A tyrosine, with its broad ring and polar tip, sat in a short loop between two helices of the target, a DUF1492 domain-containing protein from Eubacteriales.

Target sequence: MTYEEKVCWLRRYRQALRAEDRLRDQIRAVRARMESTSQALRPVVGGGSGDGNAIERGVELLDRYQQTLRDQVEESERTRRDIEAAITELPDSLQQEVLQARYIDGLPVWKTANRLYISESWVKEIQRKAIENLKIVSASVPLDEVK

The starting design was an 80-residue minibinder that could not be placed reliably on this target.

Starting sequence: GPPPLTPEERRQTEEHLRHVQASLRDLLEGAAVSRRGEPPPDWAGPDSYFYKAYHLTPAEVRALARRVRRKIRALRRRLA

Modelled complex:
């Protein structure tokens, strides 16, 4: 893989986390709309007339978003495992710490430098060397040996 | 006896220690130049510990130096 392809591959985890956050925002919005509708329809004796269909559609929409979120969380966890496995294969522990901070923890260069007590320019140099040394295996990793 | 470091791990830890020690020297020098009221030299890049310390208060410099010294001691213990 080229250097740029490796950078794109490393960014997948933080991108997946942003997709999760968007889905959580959508779920929050649906729940807020359902709460407003439920207050207007709060049954004293067990049911509104036609507005019960709005609650049912809200529940169905929420269920679909929650399933999509669950699938996205699984993708995020898979992506994290793939990236951490590649990082663990690096021979230099400082290279590992820089990639972990940058691409798993999502820290900017200055926070990474502060954590490691080295200069920002040295962090950038270590990051460059780490990405050059990174060996990315195909997407399928034999993680599930239960089979 | 010391923890078991492989030869490669030892070399990497020694390199890390050298860079942290350089950071300590740079931050102390930047703080000293700042206290004297001198302008930062052209060679001190904006990303350096020299430049960072140049803009810190004396209390912030002391706190940073304590953290950097703690890291130096931790790395030395790994090498012992």
């Amino acid at each position: 893989m080229t250097y740029e392809e490796k950078v794109c591959w490393l960014r997948r985890y933080r991108q997946a986390l942003r997709a999760e956050d968007r889905l959580r925002d959508q779920i929050r919005a649906v729940r807020a709309r359902m709460e407003s509708t439920s207050q207007a329809l709060r049954p004293v004796v067990g049911g509104g007339s036609g507005d019960g269909n709005a609650i049912e559609r809200g529940v169905e929409l929420l269920d679909r978003y929650q399933q999509t979120l669950r699938d996205q969380v699984e993708e995020s966890e898979r992506t994290r495992r793939d990236i951490e496995a590649a990082i663990t294969e690096l021979p230099d522990s400082l290279q590992q710490e820089v990639l972990q901070a940058r691409y798993i923890d999502g820290l900017p260069v200055w926070k990474t430098a502060n954590r490691l007590y080295i200069s920002e320019s040295w962090v950038k140099e270590i990051q460059r060397k780490a990405i050059e040394n990174l060996k990315i295996v195909s997407a399928s990793v034999p993680l599930d040996e239960v089979k | 006896g010391p923890p078991p470091l492989t030869p490669e791990e030892r070399r990497q830890t020694e390199e890390h220690l050298r860079h942290v020690q350089a950071s300590l020297r740079d931050l102390l020098e930047g703080a000293a130049v700042s206290r004297r009221g001198e302008p930062p030299p052209d060679w001190a890049g904006p990303d350096s510990y020299f430049y960072k310390a140049y803009h810190l208060t004396p209390a912030e410099v002391r706190a940073l130096a304590r953290r950097v010294r703690r890291k130096i001691r931790a790395l030395r213990r790994r090498l012992a």

Each candidate carried one or more replacements in the parent, meaning the best binder up to that point. All structures and binding effects described here were predicted by computation, and none was measured.

## Candidate 1

Three binder replacements came first: Asp47 to Asn in a loop, Lys52 to Gln in helix 2 and Arg67 to Trp in helix 3. The candidate scored below the parent. Each replacement removed a charge, but neither design had a dependable pose from which to read a reason.

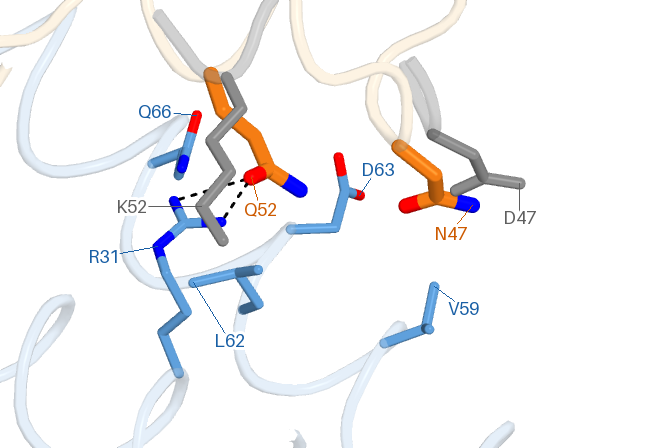
Asp47 to Asn and Lys52 to Gln near target Arg31, Val59, Leu62, Asp63 and Gln66, with the parent laid onto the new pose, old side chains gray, new ones orange and target residues blue. Each close-up shows one of several predicted models, with close polar atoms joined by dashes; some don't hold up in repeat predictions, and the text doesn't count them.

## Candidate 2

Gln12 to Lys and Ser23 to His in helix 1, together with Tyr49 to Phe in helix 2, weakened the modelled interaction. The binder's position remained uncertain, so contacts could not explain the loss.

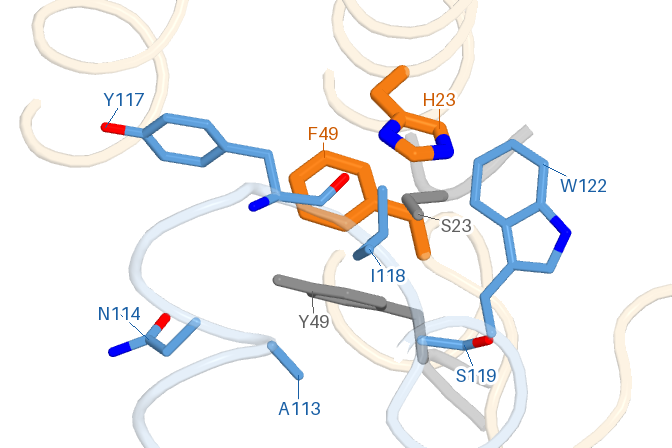
Tyr49 to Phe and Ser23 to His, with target Ala113, Asn114, Tyr117, Ile118, Ser119 and Trp122.

## Candidate 3

With Ser23 to Asp and Arg67 to Tyr, the design scored below the parent. Both replacements shifted the binder's charge toward negative, and no reliable pose emerged. The starting design remained the parent.

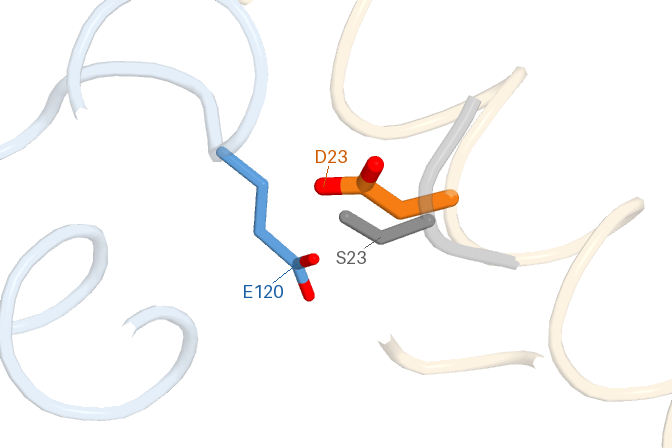
Ser23 to Asp near target Glu120, with the parent laid onto the new pose.

## Candidate 4

Ser48 to Met and Tyr49 to Trp in helix 2, with Lys71 to Ala in helix 3, made the modelled interaction far stronger. All three were carried forward.

The binder now had a defined pose. Its Trp49 lay against target Asn114, Tyr117 and Ile118 and formed a hydrogen bond to the Ile118 backbone. Binder Ala71 rested on target Tyr117, while Met48 made no consistent contact. Tryptophan offers both a wide ring and an NH donor, which plausibly suited a loop with accessible backbone, and alanine may have let helix 3 approach the tyrosine. The gain belonged to the three replacements as a group.

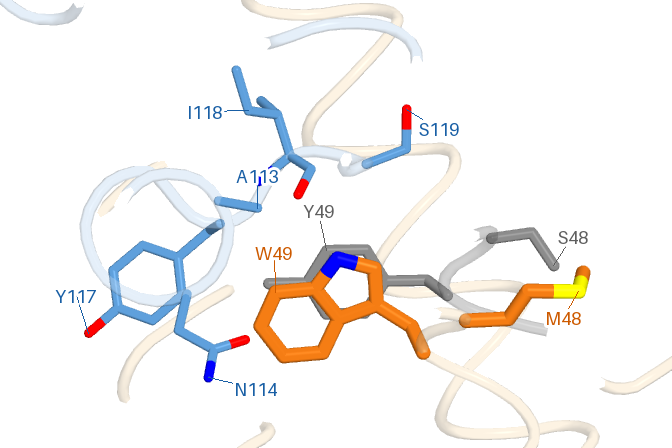
Tyr49 to Trp and Ser48 to Met, with target Ala113, Asn114, Tyr117, Ile118 and Ser119.

## Candidate 5

Combining Ser23 to His with Trp49 to Phe gave a candidate that scored far below the parent, and its pose became uncertain. In the parent, binder Ser23 had hydrogen-bonded to the backbone of target Tyr117, next to the bond made by Trp49. Histidine is much bulkier than serine and phenylalanine has no side-chain donor, so both bonds may have been lost.

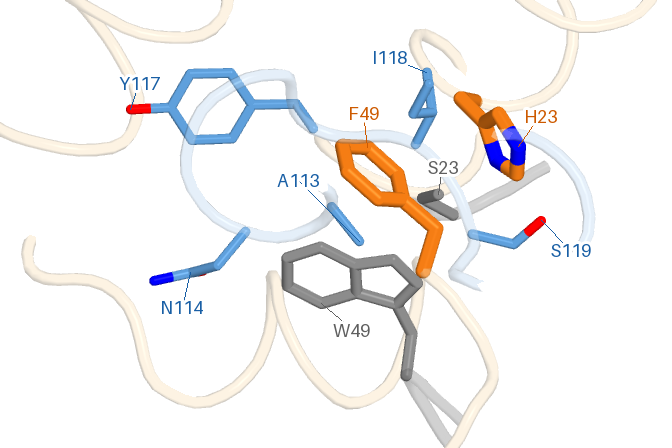
Trp49 to Phe and Ser23 to His, with target Ala113, Asn114, Tyr117, Ile118 and Ser119.

## Candidate 6

Gln12 to Phe and His16 to Arg, a turn apart on helix 1, strengthened the modelled interaction, and both were kept.

Binder Gln12 had contacted target Asp92, whereas Phe12 covered Pro91 as well. Binder Arg16 preserved the histidine's packing against target Leu94 and added a salt bridge to Glu97. Aromatic rings often stack well on proline, and arginine can lie along a nonpolar neighbour while its charged tip reaches an acid. Either replacement, or both, could have supplied the gain.

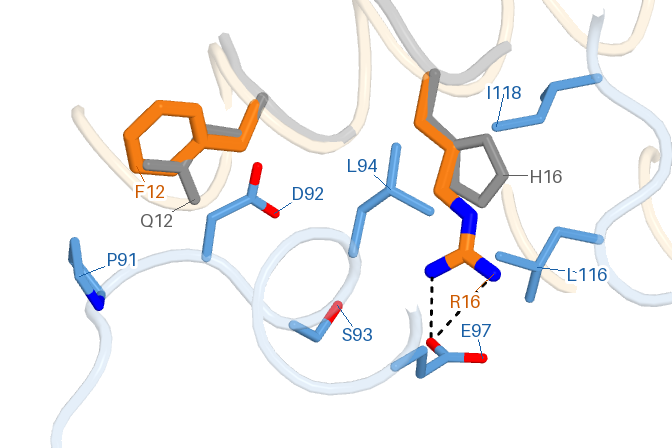
His16 to Arg and Gln12 to Phe, with target residues including Pro91, Asp92, Leu94 and Glu97.

## Candidate 7

After Arg16 to Gln and Lys52 to Ala, the modelled interaction was far weaker, and the binder could no longer be placed with confidence. Neutral glutamine could not reproduce the salt bridge to target Glu97, and alanine lacked the amino group with which Lys52 had hydrogen-bonded to target Asn114. Both losses may have contributed.

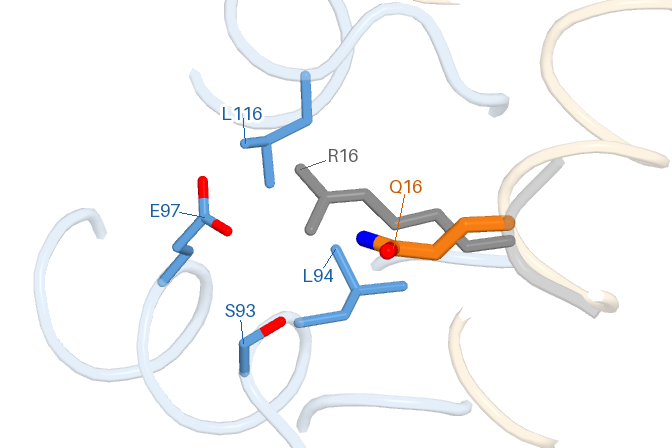
Arg16 to Gln laid onto the parent's pose, with target Ser93, Leu94, Glu97 and Leu116.

## Candidate 8

Phe12 to Lys and Val20 to Glu, both in helix 1, put the candidate far below the parent and left no trustworthy pose. The first removed the ring beside target Pro91 and Asp92. Binder Val20 had only brushed target Leu116, Tyr117 and Ile118, but a charge near those largely nonpolar side chains may have been costly.

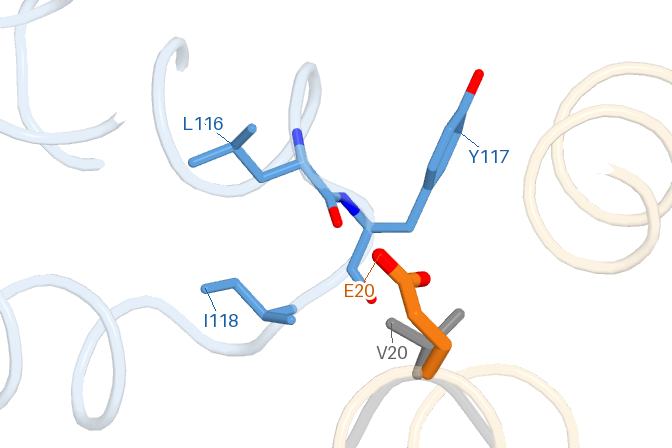
Val20 to Glu laid onto the parent's pose, with target Leu116, Tyr117 and Ile118.

## Candidate 9

Trp49 to Asn, made alone, left the modelled interaction far weaker and the pose unresolved. Asparagine can donate a hydrogen bond, but it is much shorter than tryptophan and has no ring to spread over target Asn114, Tyr117 and Ile118. This isolated position 49 and suggested that a donor without the reach and surface was insufficient.

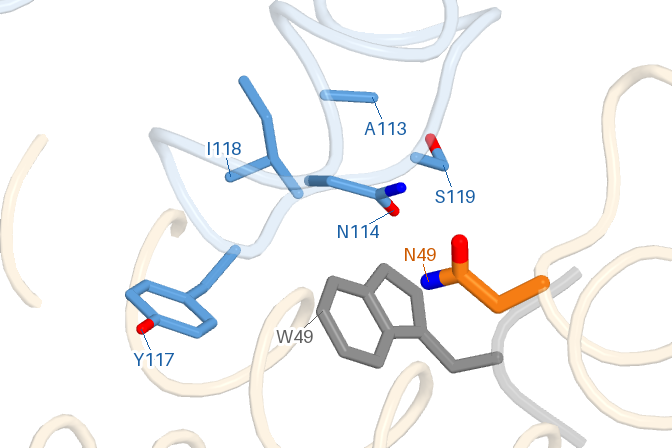
Trp49 to Asn, with target Ala113, Asn114, Tyr117, Ile118 and Ser119.

## Candidate 10

The candidate bearing Phe12 to Gln and Trp49 to Phe scored below the parent. Binder Gln12 kept target Asp92 but lost Pro91. Phe49 still lay against target Tyr117 and Ile118, without the Asn114 contact or the backbone hydrogen bond. A new contact between binder Leu64 and target Tyr117 did not make up the difference. The smaller ring seemed to do part of tryptophan's job, though its cost could not be separated from that of Gln12.

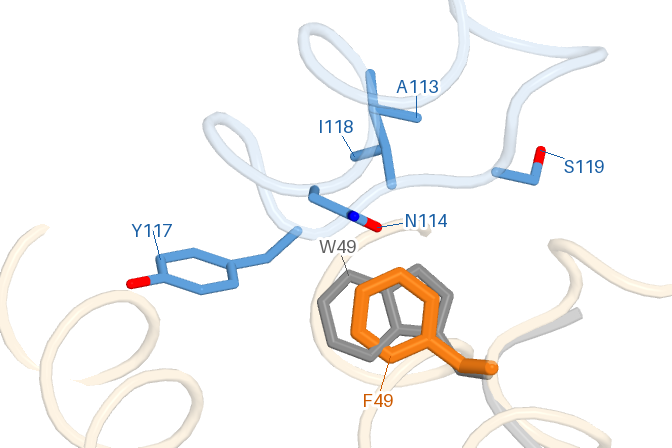
Trp49 to Phe, with target Ala113, Asn114, Tyr117, Ile118 and Ser119.

## Candidate 11

Val68 to Ile, in helix 3, scored above the parent and was carried forward. Both side chains packed against target Tyr117, and isoleucine's extra carbon may have filled the space more snugly. Elsewhere, binder Arg67 drew back from that tyrosine, and binder Asp47 no longer sat close to the like charge of target Glu120. Relief of that repulsion may also have helped.

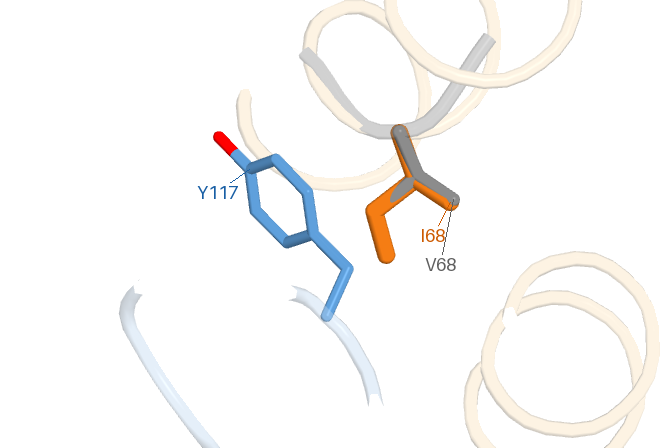
Val68 to Ile beside target Tyr117.

## Candidate 12

Phe12 to Gln, Arg16 to His and Trp49 to Phe together made the modelled interaction far weaker. Binder Gln12 only grazed target Asp92, His16 kept target Leu94 without the Glu97 salt bridge, and Phe49 retained just target Tyr117 and Ile118. Binder Arg67 settled back onto Tyr117. The drop was larger than for candidate 10, which pointed to a role for Arg16, although the parents differed.

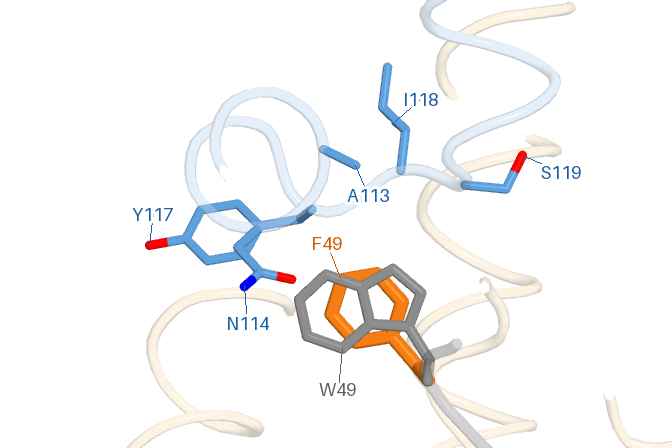
Trp49 to Phe beside target Ala113, Asn114, Tyr117, Ile118 and Ser119.

## Candidate 13

With only Glu15 to Gln, in helix 1, the binder scored far below the parent. Both side chains lay against target Trp122, so the contacts did not explain the result. Because their shapes are nearly identical, the negative charge may have been what mattered.

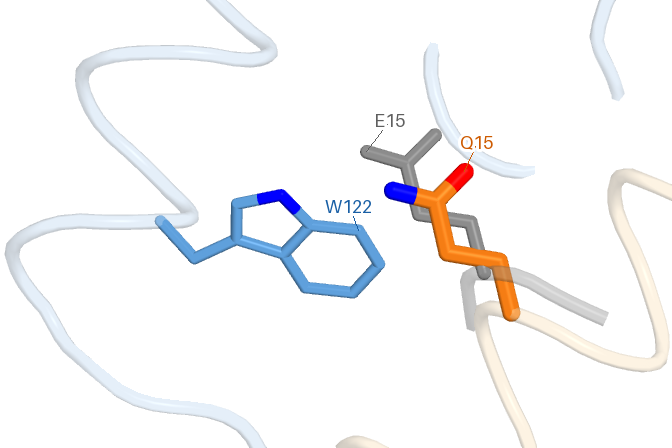
Glu15 to Gln beside target Trp122.

## Candidate 14

His19 to Thr, also in helix 1, greatly weakened the modelled interaction and left the pose in doubt. The histidine had both packed against target Trp122 and hydrogen-bonded to it. Threonine, short and branched, probably could not reach far enough to do the same.

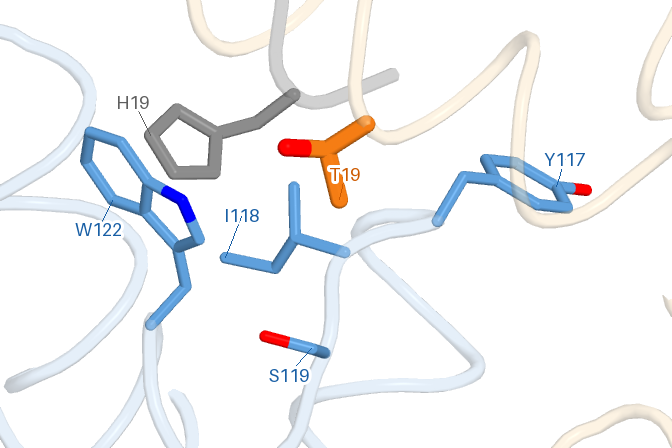
His19 to Thr, with target Tyr117, Ile118, Ser119 and Trp122.

## Candidate 15

Arg16 to Lys scored far below the parent. Lysine still touched target Leu94 and formed the salt bridge to Glu97, so no missing contact accounted for the drop. Arginine's flat, branched tip may have offered better geometry. Positive charge alone appeared insufficient.

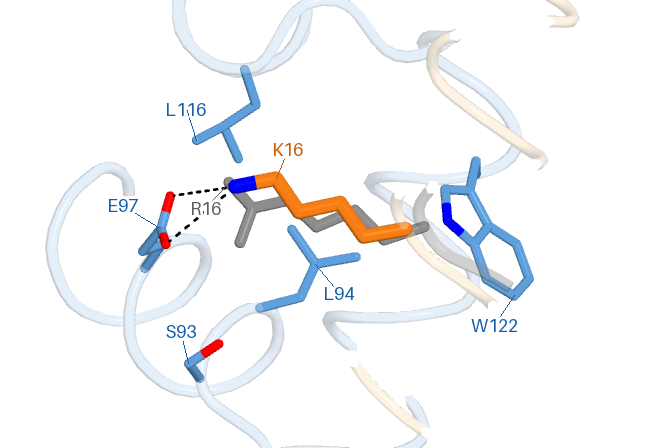
Arg16 to Lys, with target Ser93, Leu94, Glu97, Leu116 and Trp122.

## Candidate 16

Under Glu15 to Leu, Trp49 to Phe and Arg67 to Trp, the modelled interaction became far weaker, with no reliable pose. The binder gave up its acid beside target Trp122 and its donor to the Ile118 backbone, and gained a bulky ring where Arg67 had only skimmed target Tyr117. Any of these could have contributed.

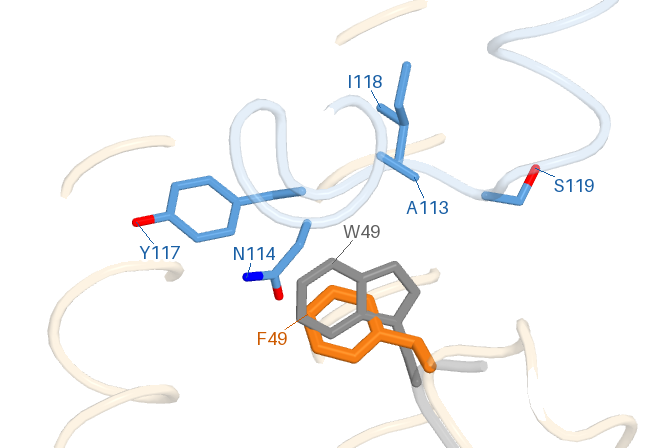
Trp49 to Phe laid onto the parent's pose, with target Ala113, Asn114, Tyr117, Ile118 and Ser119.

## What the predictions favored

The best design was candidate 11, which scored far above the start and had a confidently predicted interface. It carried Gln12 to Phe, His16 to Arg, Ser48 to Met, Tyr49 to Trp, Val68 to Ile and Lys71 to Ala.

Final sequence: GPPPLTPEERRFTEERLRHVQASLRDLLEGAAVSRRGEPPPDWAGPDMWFYKAYHLTPAEVRALARRIRRAIRALRRRLA

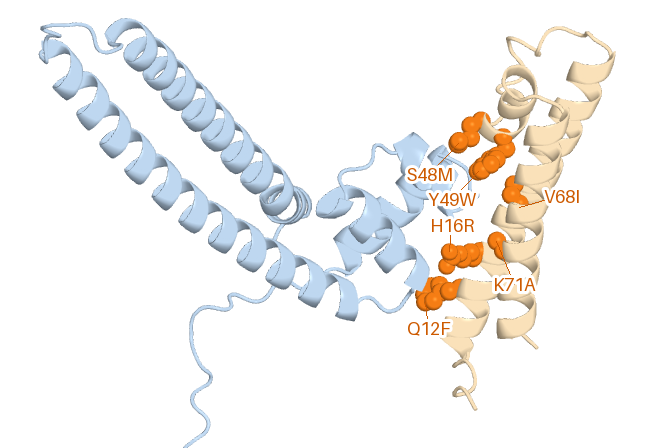
The whole final complex, with the target pale blue, the binder pale orange and side chains that differ from the start as orange spheres.

The predictions favored a binder that surrounded the target loop at Tyr117 and Ile118. This meant a large ring with a donor at binder position 49, a small hydrogen-bonding serine at 23, and nonpolar Ile68 and Ala71 against the tyrosine. Nearby, binder Lys52 bonded to target Asn114, Asp47 rested on target Ser119, and Met48 now met target Ala113 and Glu120. Of these positions, only 49 and 68 were varied alone.

Along binder helix 1, the favored side chains were an arginine at 16 for target Leu94 and Glu97, and a glutamate at 15 and histidine at 19 for target Trp122. A ring at 12 over target Pro91 also looked useful, though it was never tested separately.

The predictions argued against shrinking Trp49 or His19 and, less directly, against a charge at binder position 20. They also disfavored two seemingly mild replacements, Glu15 to Gln and Arg16 to Lys, which kept their contacts yet left the modelled interaction far weaker.